# Reading a nanobody interface on a lipocalin family protein

The target is a lipocalin family protein from the bacterium *Robiginitalea*, and the binder is a nanobody, a single-domain antibody fragment. Every structure and every binding outcome described here is computed; none has been measured in a laboratory.

Target sequence: MKLKYYLIALLTAAFFSCSSDDDADSGVNSIVGTWDAVSLQLDATATEEERNAATLFNLLAAQDCYLLTLIFTESQQATLESSFAYLDLSGLLTGDFNIACPTESDSETATYSYTGGQLTITDSEGMSETVTATLSGNRLTMQIEGDEFEEFGTGGSLIFERR

Starting nanobody sequence: DVQLVESGGGSVQAGGSLRLSCAASGKDFRAYIVGWFRQAPGKEREGVAAGITVFGRTYYADSVKGRFTVSLDNAENTVYLQMNSLKPEDTALYYCAAKLFDDDDEYVSNGYKYWGQGTQVTVSS

Residues are numbered sequentially along each chain, so the nanobody numbers do not follow an antibody numbering scheme.

## The site

The starting nanobody is modelled against two neighbouring parts of the target. One is a helix running from about Glu48 to Leu59, with charged residues at one end and leucines at the other. The second is a mostly nonpolar stretch from Phe84 to Ile99, rich in leucine and including Phe97. The binder's CDR2 reaches both, CDR1 lies near the charged end of the helix, and CDR3 runs along the helix and the Phe97 loop.

Each variant below is compared with the reference, the best design so far.

## CDR2 and CDR3 at the Leu92 loop

The first variant carries Gly51→Met/Tyr112→Phe, in CDR2 and CDR3. It ranks worse, and the reference stays. In the reference, the Tyr112 side chain hydrogen-bonds to the backbone of target Leu92 and its ring rests on Leu92, Gly95 and Phe97, while Gly51 only grazes Leu92. Phenylalanine keeps a ring but lacks the hydroxyl, so a lost hydrogen bond may contribute. The variant's complex is not modelled confidently, and the bulkier residue 51 could matter too.

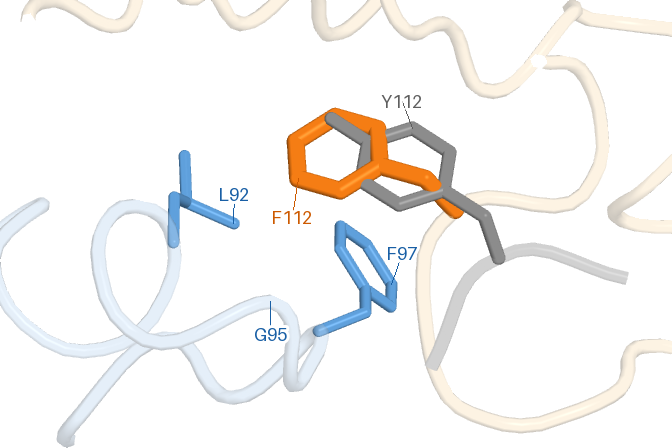
Close-up of Tyr112→Phe near target residues Leu92, Gly95 and Phe97 (blue), with the old side chain in gray and the new one in orange. These views use one predicted model apiece and draw its polar contacts as dashes; a bond that most other predictions lack is treated as absent in the text.

Next come Asp103→Glu/Gly111→Asp, both in CDR3. This pair also ranks worse and is not carried forward. Asp103 makes only slight contact with target Leu59, and Gly111 sits lightly against Gly95 and Phe97. Glutamate keeps the charge of aspartate, whereas aspartate at 111 adds both bulk and charge beside a phenylalanine, a plausible source of trouble. Without a reliable model of the new complex, that remains a guess.

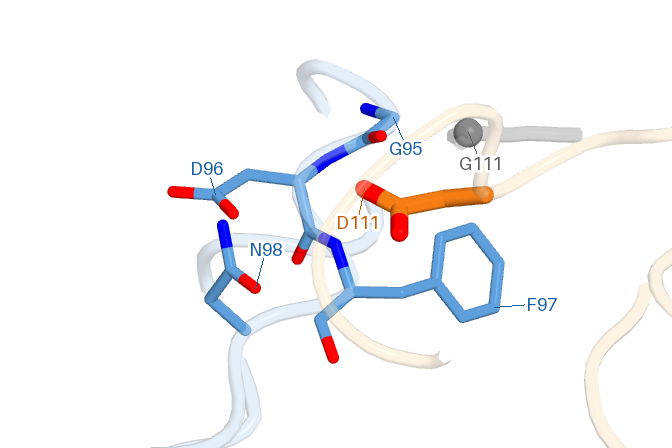
Close-up of Gly111→Asp, with the variant laid onto the earlier design's pose, near target residues Gly95, Asp96, Phe97 and Asn98.

Positions 51 and 112 change again in Gly51→Arg/Tyr112→Met. The variant is predicted to bind more weakly, so the reference is unchanged. Methionine is nonpolar but has neither the ring nor the hydroxyl that tyrosine uses at Leu92 and Phe97. Arginine, meanwhile, puts a long, charged side chain where glycine had none. Either change could be responsible, and the new contacts cannot be read with confidence.

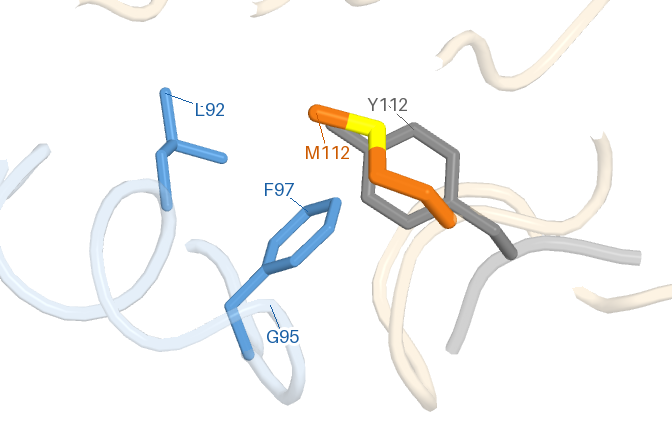
Close-up of Tyr112→Met near target residues Leu92, Gly95 and Phe97.

## The helix-facing side of CDR1 and CDR2

Tyr32→Asp/Asp104→Gly alters CDR1 and CDR3. It ranks level with the reference, which is kept. Tyr32 had only brushed target Asn52; Asp32 hydrogen-bonds to it and packs against it. Asp104 gives up a slight contact with Leu59, and Gly104 makes no lasting one. Elsewhere, the backbone of binder Gly47 gains a hydrogen bond with that of Leu93, while Val54 loses Glu49. These small exchanges may simply offset one another.

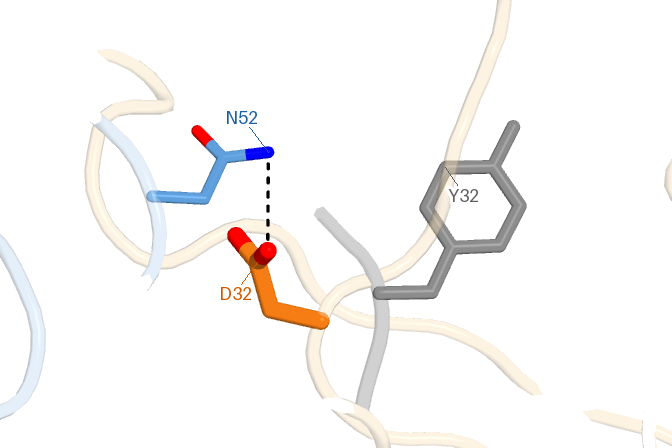
Close-up of Tyr32→Asp, with the old binder laid onto the new pose, near target residue Asn52.

The next variant has Val54→Leu/Glu106→Thr, in CDR2 and CDR3. It ranks better and becomes the new reference. Val54 had packed on Glu49, Asn52 and Ala53 of the helix; Leu54 packs instead on Leu56 and Leu89. Leucine's larger nonpolar side chain probably suits these greasy neighbours. Nearby, Phe55 gains Leu87 while Ile52 loses Leu92. Residue 106 has no steady target contact before or after, so its share in the gain is unclear.

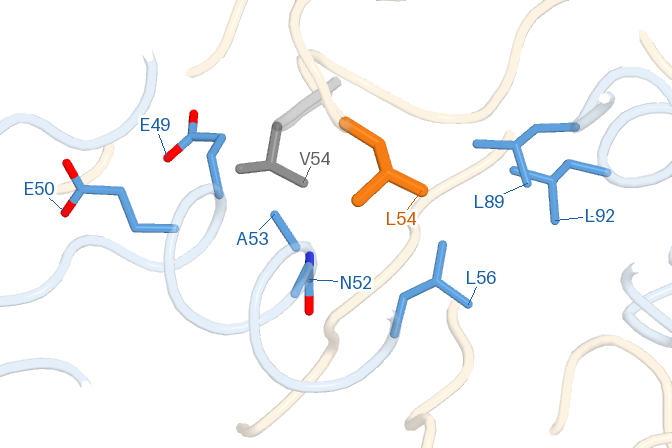
Close-up of Val54→Leu near target residues Glu49, Glu50, Asn52, Ala53, Leu56, Leu89 and Leu92.

## The leucine surface and the Phe97 loop

Tyr59→Lys/Tyr107→Phe affects the end of CDR2 and the middle of CDR3. The variant ranks far worse, leaving the reference in place. Tyr59 lies across target residues Leu89, Ser90 and Leu93, whereas Tyr107 has no steady contact in this reference. Lysine would bring a positive charge to a largely nonpolar surface, which is a reasonable explanation for the large drop. No dependable pose exists to confirm it.

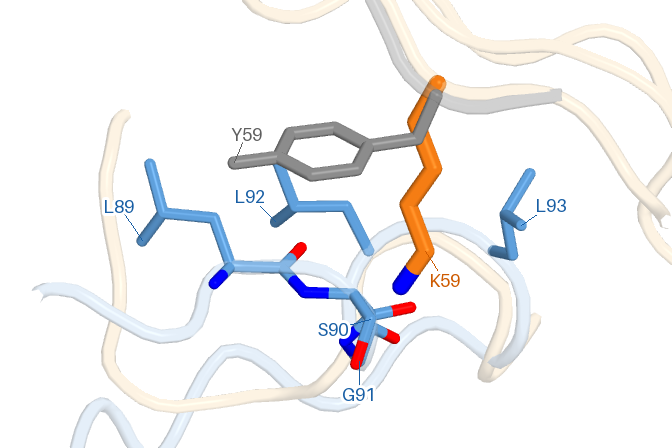
Close-up of Tyr59→Lys, with the variant laid onto the earlier design's pose, near target residues Leu89, Ser90, Gly91, Leu92 and Leu93.

Two CDR3 mutations follow, Lys99→His/Thr106→Ala. They are predicted to weaken binding, and the design is set aside. Lys99 packs on target Phe97, while Thr106 touches nothing steadily. Histidine is shorter than lysine and may cover Phe97 less well, though the variant's own arrangement is uncertain.

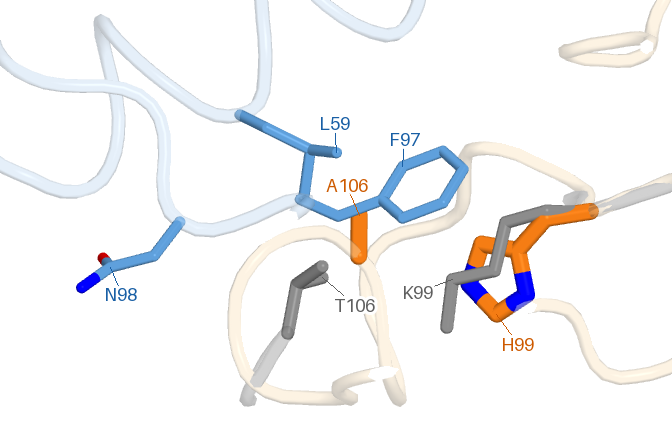
Close-up of Lys99→His and Thr106→Ala, with the variant laid onto the earlier design's pose, near target residues Leu59, Phe97 and Asn98.

Ala31→Ser/Thr106→Gln pairs a small CDR1 change with a larger one in CDR3. It ranks worse, so the reference remains. Ala31 has only passing contact with target Glu48 and Asn52, and Thr106 has no lasting contact at all. The known contacts therefore do not explain the loss, and the new complex is not confidently placed.

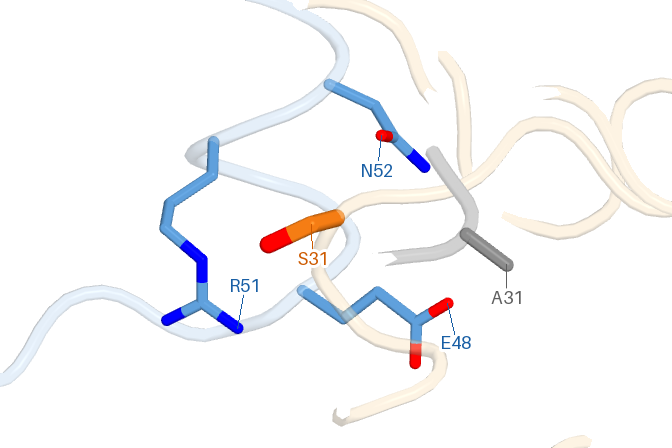
Close-up of Ala31→Ser, with the variant laid onto the earlier design's pose, near target residues Glu48, Arg51 and Asn52.

## CDR1 and CDR2 between the acidic helix and Phe84

Arg30→Val/Arg57→Leu removes one arginine from CDR1 and another from CDR2. The variant is predicted to bind more tightly and is carried forward as the reference. Arg30 had no steady contact in the previous reference; Val30 packs on target Glu49. The Arg57 side chain had hydrogen-bonded to the backbones of Phe84, Ala85 and Leu87, whereas Leu57 packs on Leu87. Exchanging polar contacts for a nonpolar one probably suits this leucine-rich surface. The binder also shifts, with Ile52 regaining Leu92, so the credit cannot be divided.

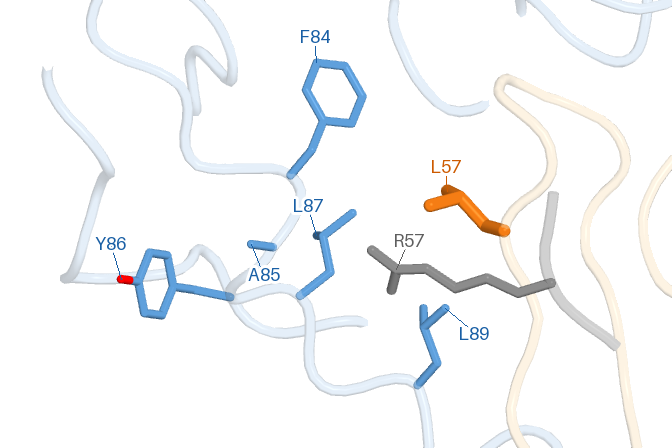
Close-up of Arg57→Leu near target residues Phe84, Ala85, Tyr86, Leu87 and Leu89.

The next pair is Phe55→Leu/Phe101→Leu, in CDR2 and CDR3. It ranks about the same as the reference and is not adopted. Phe55 packs on target Phe57 and Phe84; Leu55 moves to Leu3, Ala53 and Leu56, and its backbone hydrogen-bonds with that of Leu3. Leu101 keeps the contact that Phe101 had with Thr55 and adds Asn52. Leucine is nonpolar like phenylalanine, which may be why the exchanges balance.

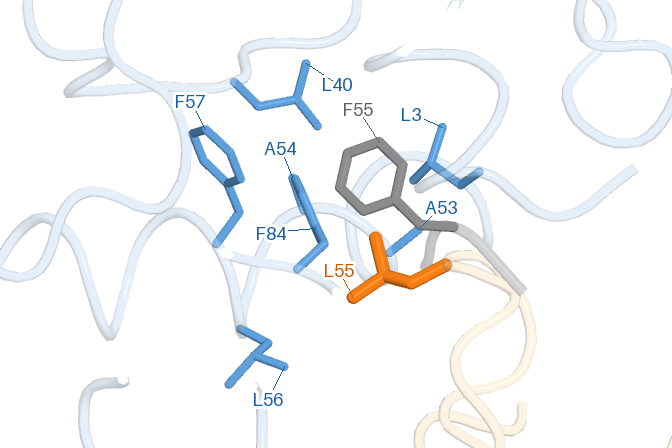
Close-up of Phe55→Leu near target residues Leu3, Leu40, Ala53, Ala54, Leu56, Phe57 and Phe84.

Ala31→Asn/Asp103→Ile changes CDR1 and CDR3 on the helix side. It ranks worse, and the reference holds. Asn31 only skims target Asn52, and Ile103 gains packing on Thr55. However, the binder shifts: Val30 loses Glu49, and Leu54 trades Ala53 and Ala54 for Asn52. Leucine losing nonpolar neighbours for a polar one may account for part of the decline.

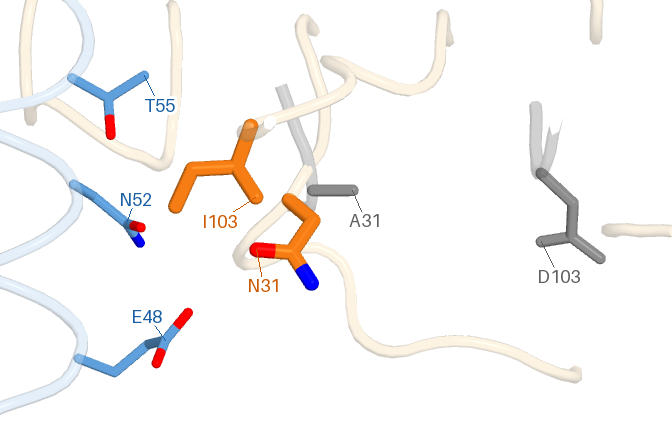
Close-up of Ala31→Asn and Asp103→Ile, with the old binder laid onto the new pose, near target residues Glu48, Asn52 and Thr55.

Phe55→Leu returns in Asp28→Ser/Phe55→Leu, now beside a CDR1 mutation. This variant ranks better and is the new reference. Asp28 had grazed target Glu49, and Ser28 grazes Glu50 instead. Binder Lys27 now forms a salt bridge with Glu49, and Ala31 packs on Glu50, although Val30 loses Glu49. Leu55 packs on Phe84, and its backbone hydrogen-bonds with that of Met1. Removing a negative charge near the glutamates probably helps, but neither mutation is isolated.

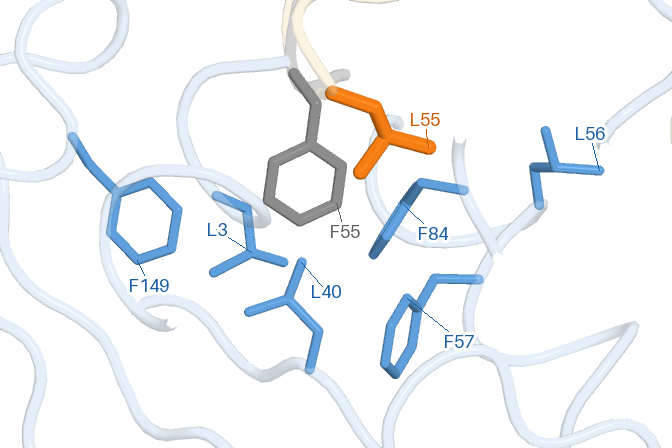
Close-up of Phe55→Leu near target residues Leu3, Leu40, Leu56, Phe57, Phe84 and Phe149.

## CDR1 and CDR3 around the acidic patch

In this reference, Val30 packs on target Glu50, Glu151 and Phe152, and Asp103 lies close to the like-charged Glu48. Val30→Ser/Asp103→Ile alters both positions. The variant ranks far worse and is dropped. Ser30 makes no steady contact, while Ile103 packs on Arg51 and Asn52. Leu55 and Phe101 pick up new neighbours, yet Ala31 loses Glu50 and Leu54 loses Ala54. Serine's smaller, more polar side chain is a likely contributor.

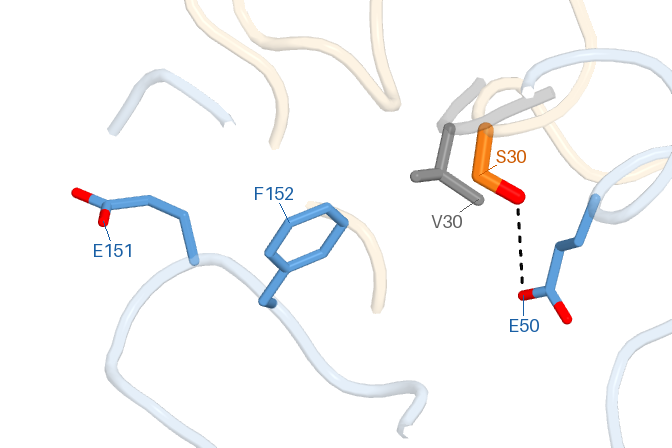
Close-up of Val30→Ser near target residues Glu50, Glu151 and Phe152.

Tyr59→Gly/Phe101→Leu joins the end of CDR2 to CDR3. Its predicted binding is far weaker, and the reference stands. Glycine has no side chain to replace Tyr59's packing on target Leu89, Ser90 and Leu93, the likelier cause. Phe101 packs on Asn52 and Ala53, so its loss may add to the damage. The new pose is too uncertain to separate the two.

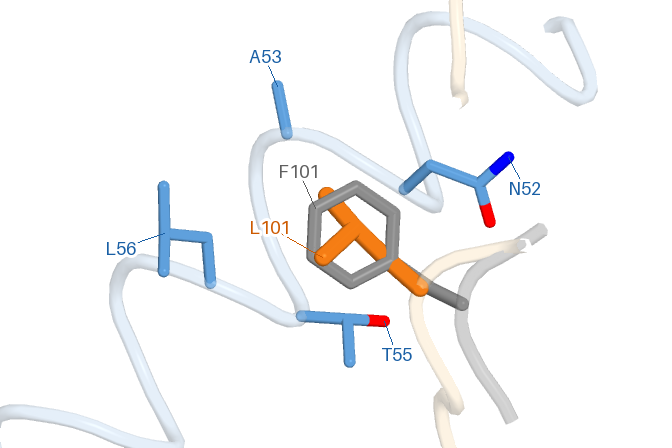
Close-up of Phe101→Leu near target residues Asn52, Ala53, Thr55 and Leu56.

Val30→Ser appears again in Val30→Ser/Thr58→Ile, with the second mutation in CDR2. The result ranks far worse, and nothing is carried forward. Thr58 merely grazes target Leu89, while Val30 has the fuller contacts with Glu50, Glu151 and Phe152. Their loss is the more plausible explanation, though no trustworthy model shows what replaces them.

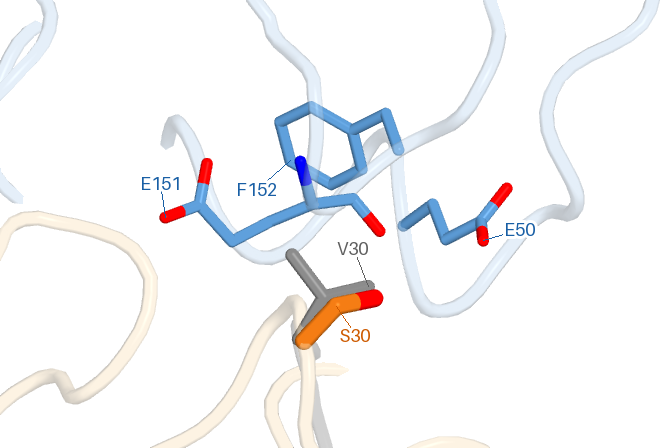
Close-up of Val30→Ser, with the variant laid onto the earlier design's pose, near target residues Glu50, Glu151 and Phe152.

Phe101→Leu/Asp103→Ile places two nonpolar side chains in CDR3. It too ranks far worse, so the reference is retained. Leu101 packs on target Thr55 instead of Asn52 and Ala53. Residue 103 leaves its like-charged neighbour, Glu48, and its backbone hydrogen-bonds to Asn52. Ala31 loses Glu50, and binder Leu100 loses Glu49. These modest losses do not fully explain so large a drop.

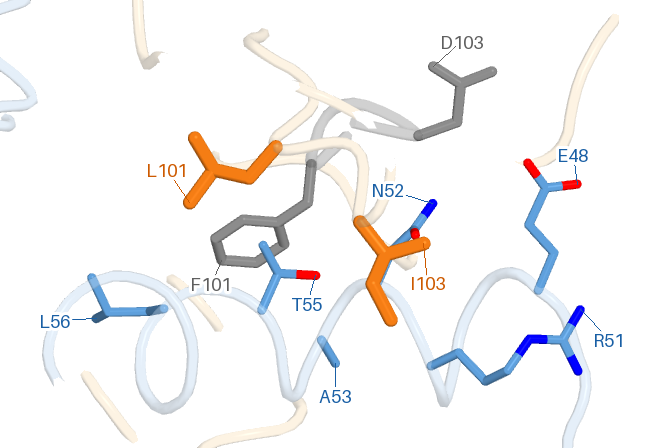
Close-up of Phe101→Leu and Asp103→Ile near target residues Glu48, Arg51, Asn52, Ala53, Thr55 and Leu56.

## The overall best design

The best design is the one that gained Asp28→Ser/Phe55→Leu. It also carries Val54→Leu, Glu106→Thr, Arg30→Val and Arg57→Leu, and it ranks far better than the start. Its modelled interface is only moderately confident.

Final nanobody sequence: DVQLVESGGGSVQAGGSLRLSCAASGKSFVAYIVGWFRQAPGKEREGVAAGITLLGLTYYADSVKGRFTVSLDNAENTVYLQMNSLKPEDTALYYCAAKLFDDDDTYVSNGYKYWGQGTQVTVSS

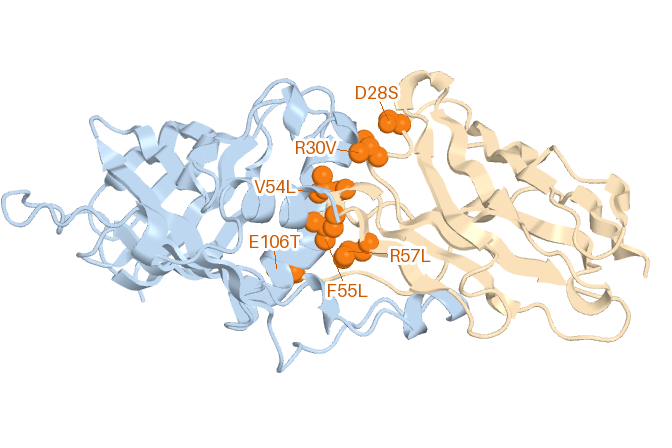
The whole final complex, with the target in pale blue, the binder in pale orange and the side chains that differ from the start shown as orange spheres.

## What this target wants from a binder

The predictions favor a nonpolar CDR2 over the target's leucine surface. In the final model, Ile52 packs on Leu92, Leu57 on Phe84 and Leu89, and Leu54 on Ala53, Ala54 and Phe152. Tyr59 covers Leu89, Ser90 and Leu93; both replacements, lysine and glycine, rank far worse, each alongside another mutation. Leucine at 55 is accepted, but its benefit depends on its company.

Around Phe97, the predictions favor keeping Tyr112, which combines a ring with a hydrogen bond to the Leu92 backbone, and Lys99, which packs on Phe97. Glycine looks safest at 51 and 111, although the larger residues there were never tested alone.

Beside the acidic patch, a positive charge at Lys27 can pair with Glu49, and Val30 suits the surface formed by Glu50, Glu151 and Phe152. Serine at 30 ranks far worse with two different partners. Extra negative charge near these glutamates is best avoided, though Asp32, close to Asn52, is tolerated. Ala31 is also better left alone on present evidence.

In CDR3, Phe101 and Asp103 are best kept together. Leucine at 101 is neutral in one pairing and far worse in two, while isoleucine at 103 ranks worse in every pairing. The contacts do not show why Asp103 is preferred, so that lesson rests on the rankings alone.